Student: The target is a TIGR02391 family protein from Gammaproteobacteria: MEEFKKLVEITELDKKHQLLSRVTGYVPDLNKTHEALSEVTLNDEVPEHIRGQFNVVKNMGLYCYFFYALAPEVQLKTYTIIESALRLKAENAGIYGQKNRPLMLKKLLTHAVDKGWVTDGGFRHIDNPNSANEWCRSMINVISSLRNSQAHGSSLLVPDFYHHICVCADFLNQLYPKQVRI

The starting minibinder has 72 residues: MFSFSLATKEEKKKARKRLVKTLRKLSKKRGINFEDYKSEKNFEKKFKNPGPPELAELSKLFRKVEKELEKQ

Predicted starting complex, target first:
């Protein structure tokens, strides 16, 4: 059960981190976390509003050190950012559903993979990407499922906030690749 | 929740070993089924690149471990 923190606790490593370190031997390091997050960057081509939201989620990730239960919220925020970026890119490309209505998120994600906007090769966590884009296709189902659960109790997922932030950046940088200079 | 991607390769290896050891103790003491966690090798293969079902299973496992540790 999550309790509202006392003032003296808000600047300390969250007790859940301490509990889990007894099982795993891993202790979060705030300096290493900040350094790692600082290295996760977006292409200049990513729109300003999306960039702003990405900076919010990086800050949320940093504060998971102090508040372990924030990590599922990071995961949800990254999916919200991805959806916003997809809708903007689809609108700018003139991609709509029946009767010029906006496409549902699952269809937007499917279009992104089918058009090659995102591929397994663009994600840093994938060791052996393949032309079938199996990871990207599985991600469509993950994001769609979380939309239905709307984070009610579904936060039972073990969100690796750093992983999700990296996935978000890799997704966004594929949607908005660096311009080729000639 | 557990931010494993920030751990070094050595930290991940230590964490996997300690978790499997803890699970074996809990299995003997509490009758917890852990056939999918028979060894460090099987644990690593299952959770190296987890999808949603594996993440849900891992979350459930950590919550169970947390409950058992709080009893001590």
């Amino acid at each position: 059960m999550e309790e509202f923190k006392k003032l003296v606790e808000i600047t300390e490593l969250d007790k859940k981190h301490q509990l889990l370190s007894r099982v795993t031997g891993y202790v979060p390091d705030l300096n290493k976390t900040h350094e790692a997050l600082s290295e996760v960057t977006l292409n200049d081509e990513v729109p300003e509003h999306i960039r702003g939201q990405f900076n919010v989620v990086k800050n949320m990730g940093l504060y998971c050190y102090f508040f372990y239960a924030l990590a599922p919220e990071v995961q949800l925020k990254t999916y919200t950012i991805i959806e916003s970026a997809l809708r903007l890119k689809a609108e700018n490309a003139g991609i709509y559903g029946q009767k010029n209505r906006p496409l549902m998120l699952k269809k937007l994600l499917t279009h992104a993979v089918d058009k090659g906007w995102v591929t397994d090769g663009g994600f840093r966590h994938i060791d052996n990407p393949n032309s079938a884009n199996e990871w990207c296709r599985s991600m469509i189902n993950v994001i769609s499922s979380l939309r239905n659960s709307q984070a009610h109790g579904s936060s039972l997922l073990v969100p690796d906030f750093y992983h999700h932030i990296c996935v978000c950046a890799d997704f966004l940088n594929q949607l908005y690749p660096k311009q080729v200079r000639i | 929740m557990f931010s494993f991607s920030l751990a070094t390769k050595e930290e991940k290896k230590k964490a996997r070993k300690r978790l499997v050891k803890t699970l074996r103790k809990l299995s003997k003491k509490r009758g917890i089924n852990f056939e999918d966690y028979k060894s460090e090798k099987n644990f690593e293969k299952k959770f190296k690149n987890p999808g949603p079902p594996e993440l849900a299973e891992l979350s459930k496992l950590f919550r169970k471990v947390e409950k058992e540790l709080e009893k001590q």

Where do they meet?

Tutor: The binder's N-terminal loop runs along target Tyr26 and Asp160 to His163. Its first helix lies against target Arg22 to Tyr26, and its third reaches target Leu19, Val142, Leu156 and Val158. These structures and all the binding effects are computed, not measured.

Student: Binder Pro53, in helix 3, has no lasting target contact. Does Pro53 to Ser improve or worsen binding?

Tutor: Neither; the prediction is neutral. Serine finds no steady partner either, which probably explains it. The starting design remains our template, the best so far.

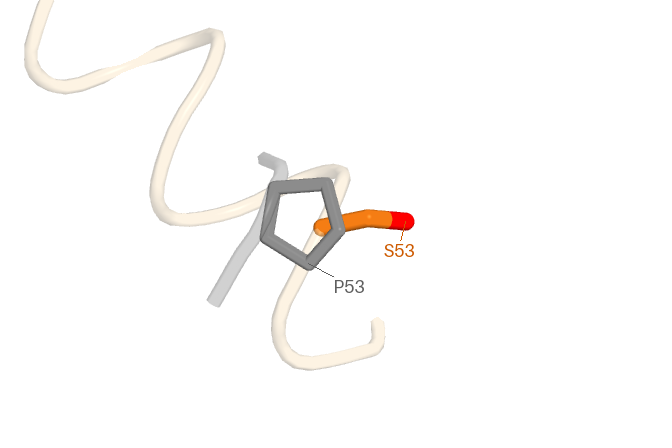
Pro53 to Ser, with the old side chain gray and the new orange; target residues, blue in close-ups, are too distant to appear here. Throughout, dashed lines are the polar contacts of just the one model drawn; the discussion ignores those that don't recur across predictions.

Student: Phe4 grazes target Asp160, Ala7 touches target Tyr26, and Arg18 hydrogen-bonds to the backbone of target Arg22. What's the effect of Phe4 to Lys, Ala7 to Val and Arg18 to Ser?

Tutor: Negative, as modelled, with no reliable placement of the binder. Losing the arginine's bond may contribute, but the three substitutions can't be separated.

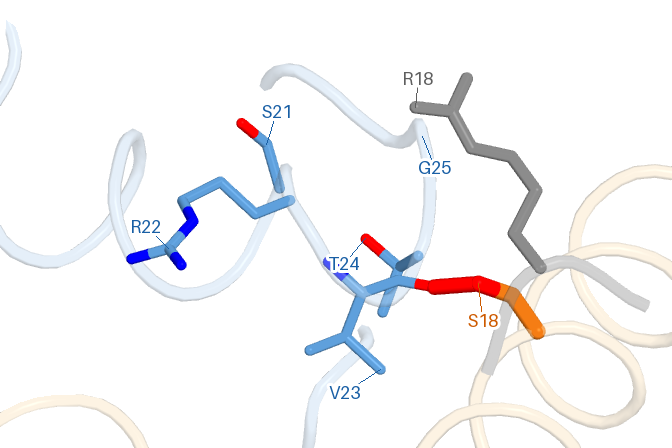
Arg18 to Ser beside target Ser21 through Gly25.

Student: Arg63, in helix 3, rests on target Leu156. Does Arg63 to Asn improve affinity?

Tutor: No, predicted affinity is steady. The shorter asparagine loses that contact, suggesting it contributes little in this template.

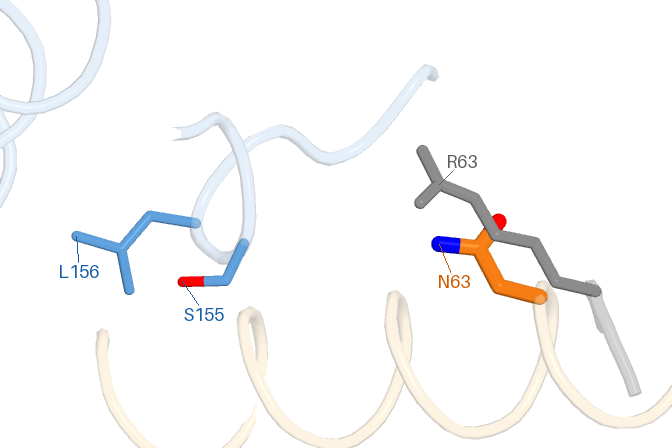
Arg63 to Asn near target Ser155 and Leu156.

Student: Leu6 nestles against target Thr33, Phe161 and Tyr162, Ala15 meets target Thr24, and Phe62 brushes target Leu20. Would Leu6 to Phe, Ala15 to Leu and Phe62 to Leu hurt the grip?

Tutor: Yes, they're expected to weaken it. The binding arrangement becomes uncertain, so crowding at position 6 or 15 is only a guess.

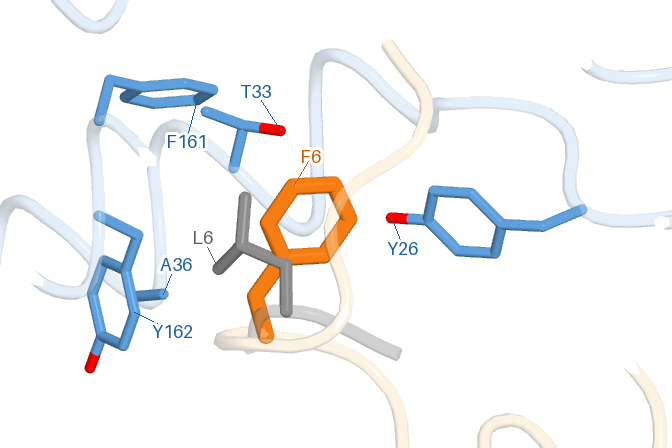
Leu6 to Phe, laid onto the earlier design's pose, among target Thr33, Phe161 and Tyr162.

Student: Binder Leu19 skims target Val23, Asn49 skims target His125, and Val65 has no steady partner. Are Leu19 to Val, Asn49 to Ser and Val65 to Met an improvement?

Tutor: No; computed binding is about the same. Met65 reaches target Val23, apparently adding little, and the other two stay peripheral.

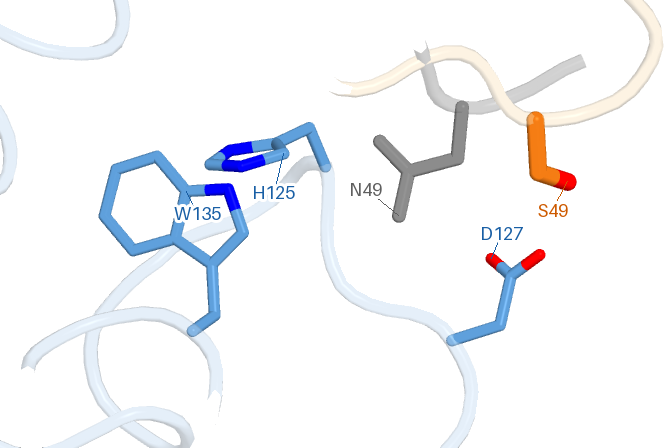
Asn49 to Ser near target His125, Asp127 and Trp135.

Student: Phe2, in the N-terminal loop, lies against target Thr24 and Tyr26. Does Phe2 to Pro improve or worsen binding?

Tutor: It improves predicted binding greatly. Pro2 sits against target Leu20 and Tyr26, while Phe62 gains contact with target Thr24. Proline's compact ring may stiffen the loop and leave room for helix 3. This becomes the template.

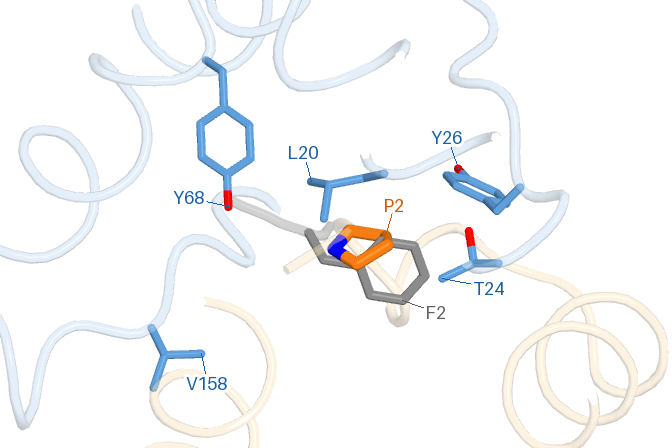
Phe2 to Pro among target Leu20, Thr24 and Tyr26.

Student: Phe62 now leans on target Leu20 and Thr24. What's the effect of Phe62 to Trp?

Tutor: Strongly negative, by prediction. Tryptophan keeps both contacts and hydrogen-bonds to target Tyr68, but Glu66 leaves target Leu19. Perhaps the larger ring shifts the helix, costing more than the bond repays.

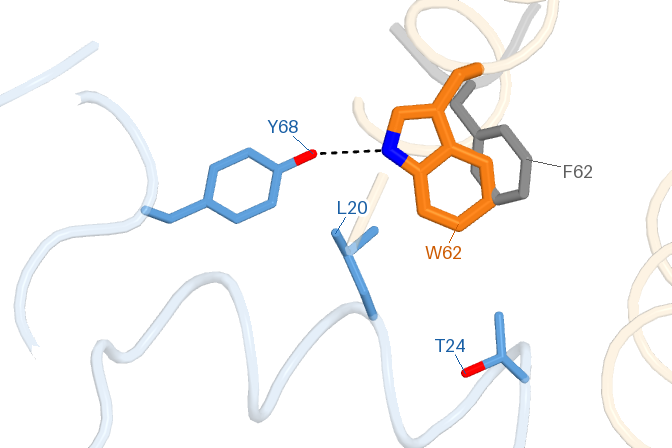
Phe62 to Trp with target Leu20, Thr24 and Tyr68.

Student: Glu11, in helix 1, touches target Tyr26 and forms a salt bridge with target Lys32. Does Glu11 to Leu raise affinity?

Tutor: No, predicted affinity drops sharply, and no trustworthy pose emerges. Leucine can't pair with lysine's charge, a plausible cause.

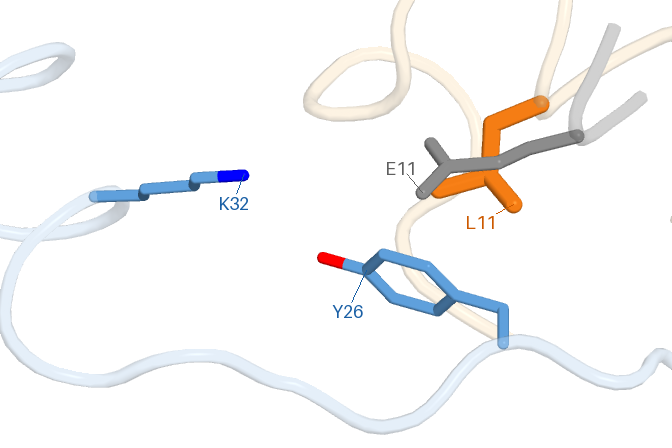
Glu11 to Leu beside target Tyr26 and Lys32.

Student: Would Glu11 to Phe, facing those same partners, hurt the grip?

Tutor: Yes, modelled binding is far weaker, again without a dependable placement. An aromatic ring could in principle stack on tyrosine, but both hydrophobic replacements lose, suggesting the charge matters.

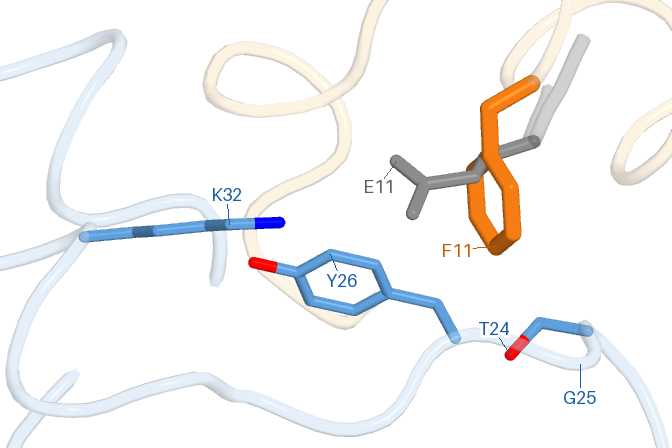
Glu11 to Phe near target Thr24, Tyr26 and Lys32.

Student: Phe4's backbone bonds to target Asp160, Leu6 contacts target Phe161 and Tyr162, and Glu66 pairs with target Lys16. Are Phe4 to Gln, Leu6 to His and Glu66 to Asp an improvement?

Tutor: No, a large predicted regression, with contacts too uncertain to read. Polar histidine may suit the aromatic patch poorly, or aspartate may fall short of the lysine.

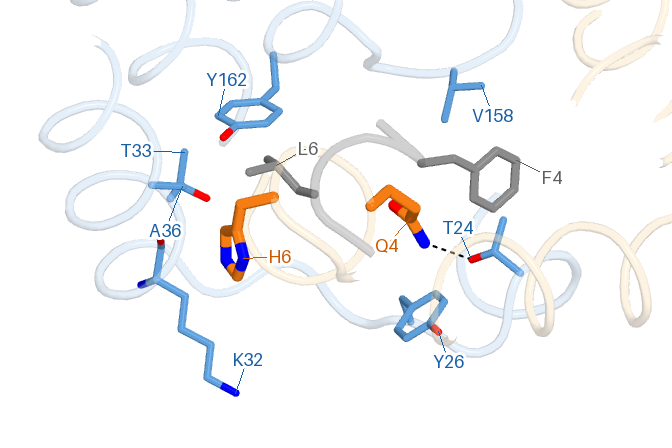
Leu6 to His and Phe4 to Gln near target Tyr26, Thr33, Val158 and Tyr162.

Student: Ser5 hydrogen-bonds to target Asp160 and His163, Leu6 occupies that aromatic patch, and binder Leu19 grazes target Val23. Do Ser5 to Ala, Leu6 to Pro and Leu19 to Phe improve or worsen binding?

Tutor: They worsen computed binding considerably. Phe19 meets target Val23, but the loop slips: Ala5 takes over the patch and Pro6 moves toward target Ala36. Losing serine's hydrogen bonds may help unseat it.

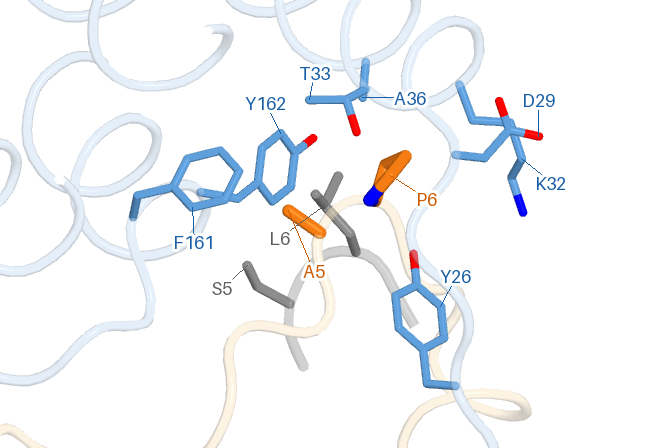
Leu6 to Pro and Ser5 to Ala near target Thr33, Ala36, Phe161 and Tyr162.

Student: Ala7 touches target Tyr26, Pro53 brushes target Ser138, and Phe62 meets target Leu20 and Thr24. What's the effect of Ala7 to Met, Pro53 to Glu and Phe62 to Trp?

Tutor: Positive, as predicted, and all three enter the template. Met7 stays on target Tyr26, Glu53 remains peripheral, and Trp62 adds target Val23, whose backbone Arg18 now also bonds. Tryptophan alone fares badly, so its companions may let it settle differently, without the bond to target Tyr68. No single substitution earns the credit.

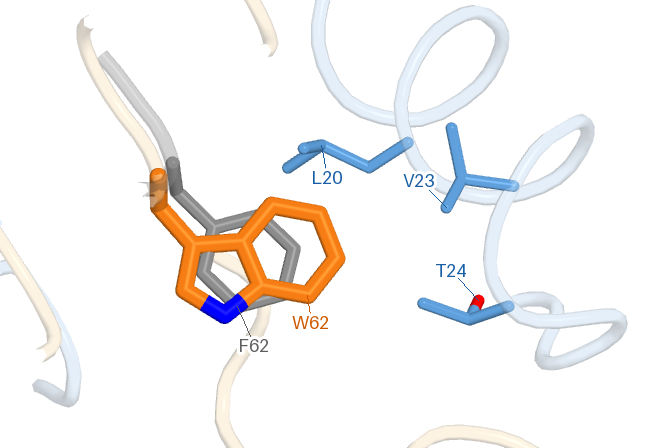
Phe62 to Trp against target Leu20, Val23 and Thr24.

Student: Ala15, in helix 1, sits against target Thr24. Does Ala15 to His improve affinity?

Tutor: No, expected affinity falls steeply. Histidine bonds to that threonine's backbone, but Arg18 loses its bond to target Val23 and Pro2 leaves target Leu20. The bulk probably disturbs a close fit.

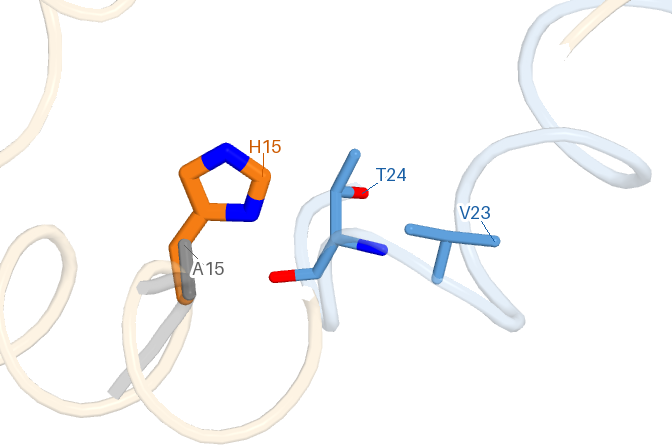
Ala15 to His beside target Val23 and Thr24.

Student: Ser3 touches target Phe161, Phe4's backbone bonds to target Asp160, and Leu55 lies on target Val158 and His163. Would Ser3 to Tyr, Phe4 to Met and Leu55 to Arg hurt the grip?

Tutor: No, modelled binding holds steady. Tyr3 reaches target His17, Tyr26 and Tyr65, and Arg55 forms a salt bridge with target Asp160. However, binder positions 1 and 4 lose backbone bonds, so gains and losses may cancel. The template stays.

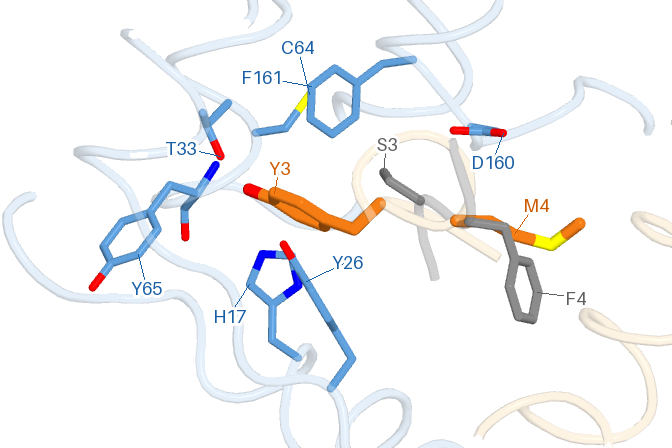
Ser3 to Tyr and Phe4 to Met among target His17, Tyr26, Tyr65, Asp160 and Phe161.

Student: Pro2 contacts target Leu20, Ser3 contacts target Phe161, and Glu53 skims target Ser138. Are Pro2 to Ile, Ser3 to Ile and Glu53 to Ser an improvement?

Tutor: No, a large computed regression. Both isoleucines merely graze the target near its Asp160, and Ser53 has no steady partner. The loop may need the shape proline gives it.

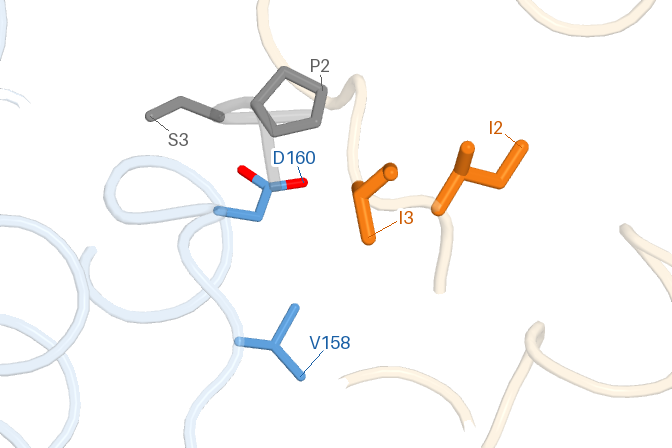
Pro2 to Ile and Ser3 to Ile near target Val158 and Asp160, with the old binder laid onto the new pose.

Student: Pro2 has that same leucine contact, Ser5 bonds to target Asp160 and His163, and Lys14 brushes target Thr24 and Gly25. Do Pro2 to Phe, Ser5 to Phe and Lys14 to Asn improve or worsen binding?

Tutor: They worsen predicted binding greatly. Phe2 moves to target Thr24, Phe5 retains only its backbone's hydrogen bond to target Asp160, and Asn14 changes little. Losing the proline, the hydroxyl or both could explain it.

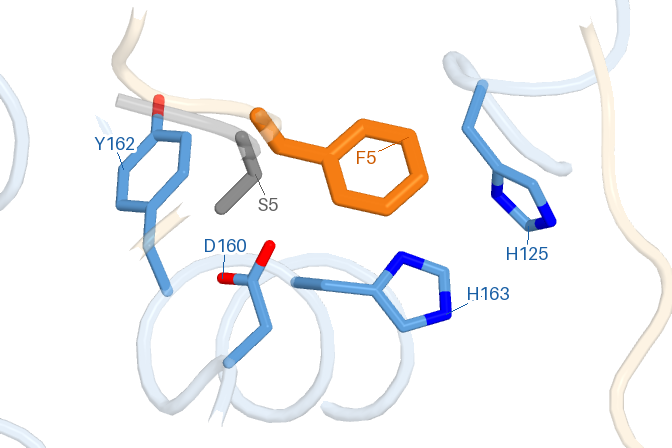
Ser5 to Phe near target Asp160, Tyr162 and His163.

Student: Met1 rests on target Pro159, its backbone bonded to target Tyr68. What's the effect of Met1 to Trp?

Tutor: Strongly negative, as modelled. Tryptophan keeps both and adds target Val158 and Asp160, so local contacts don't explain the drop. Farther away, Glu70 loses its salt bridge to target Lys16, which may contribute.

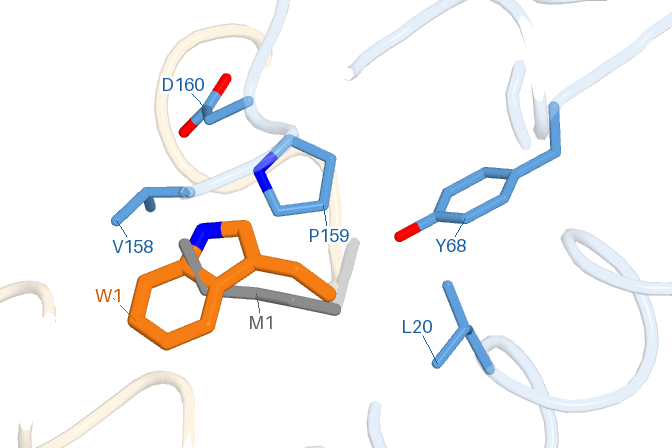
Met1 to Trp among target Tyr68, Val158, Pro159 and Asp160.

Student: Which design is best overall?

Tutor: The one carrying Phe2 to Pro, Ala7 to Met, Pro53 to Glu and Phe62 to Trp, predicted to bind far better than the start: MPSFSLMTKEEKKKARKRLVKTLRKLSKKRGINFEDYKSEKNFEKKFKNPGPEELAELSKLWRKVEKELEKQ

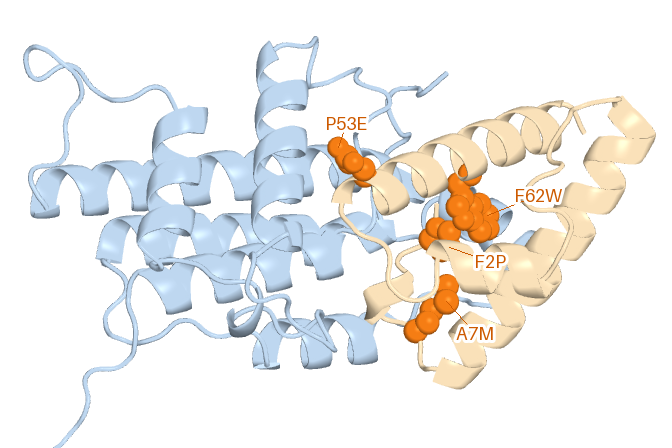
The final complex, with the target pale blue, the binder pale orange and the changed side chains as orange spheres.

Student: What does this target want from a binder?

Tutor: The predictions favor a closely fitted N-terminal loop: proline at 2 against target Leu20, a small hydroxyl at 5 for target Asp160 and His163, and leucine at 6 on target Phe161 and Tyr162. In helix 1, they favor glutamate at 11, a small residue at 15, and probably arginine at 18 to bond with the target's backbone. Helix 3 offers an aromatic at 62, where tryptophan succeeds only alongside other substitutions, and glutamates at 66 and 70 for target Lys16.

They disfavor extra bulk at 1 and 15, hydrophobic replacements at 11, and combinations that disturb 5 or 6. A new contact is no guarantee of better predicted binding when established ones are lost elsewhere.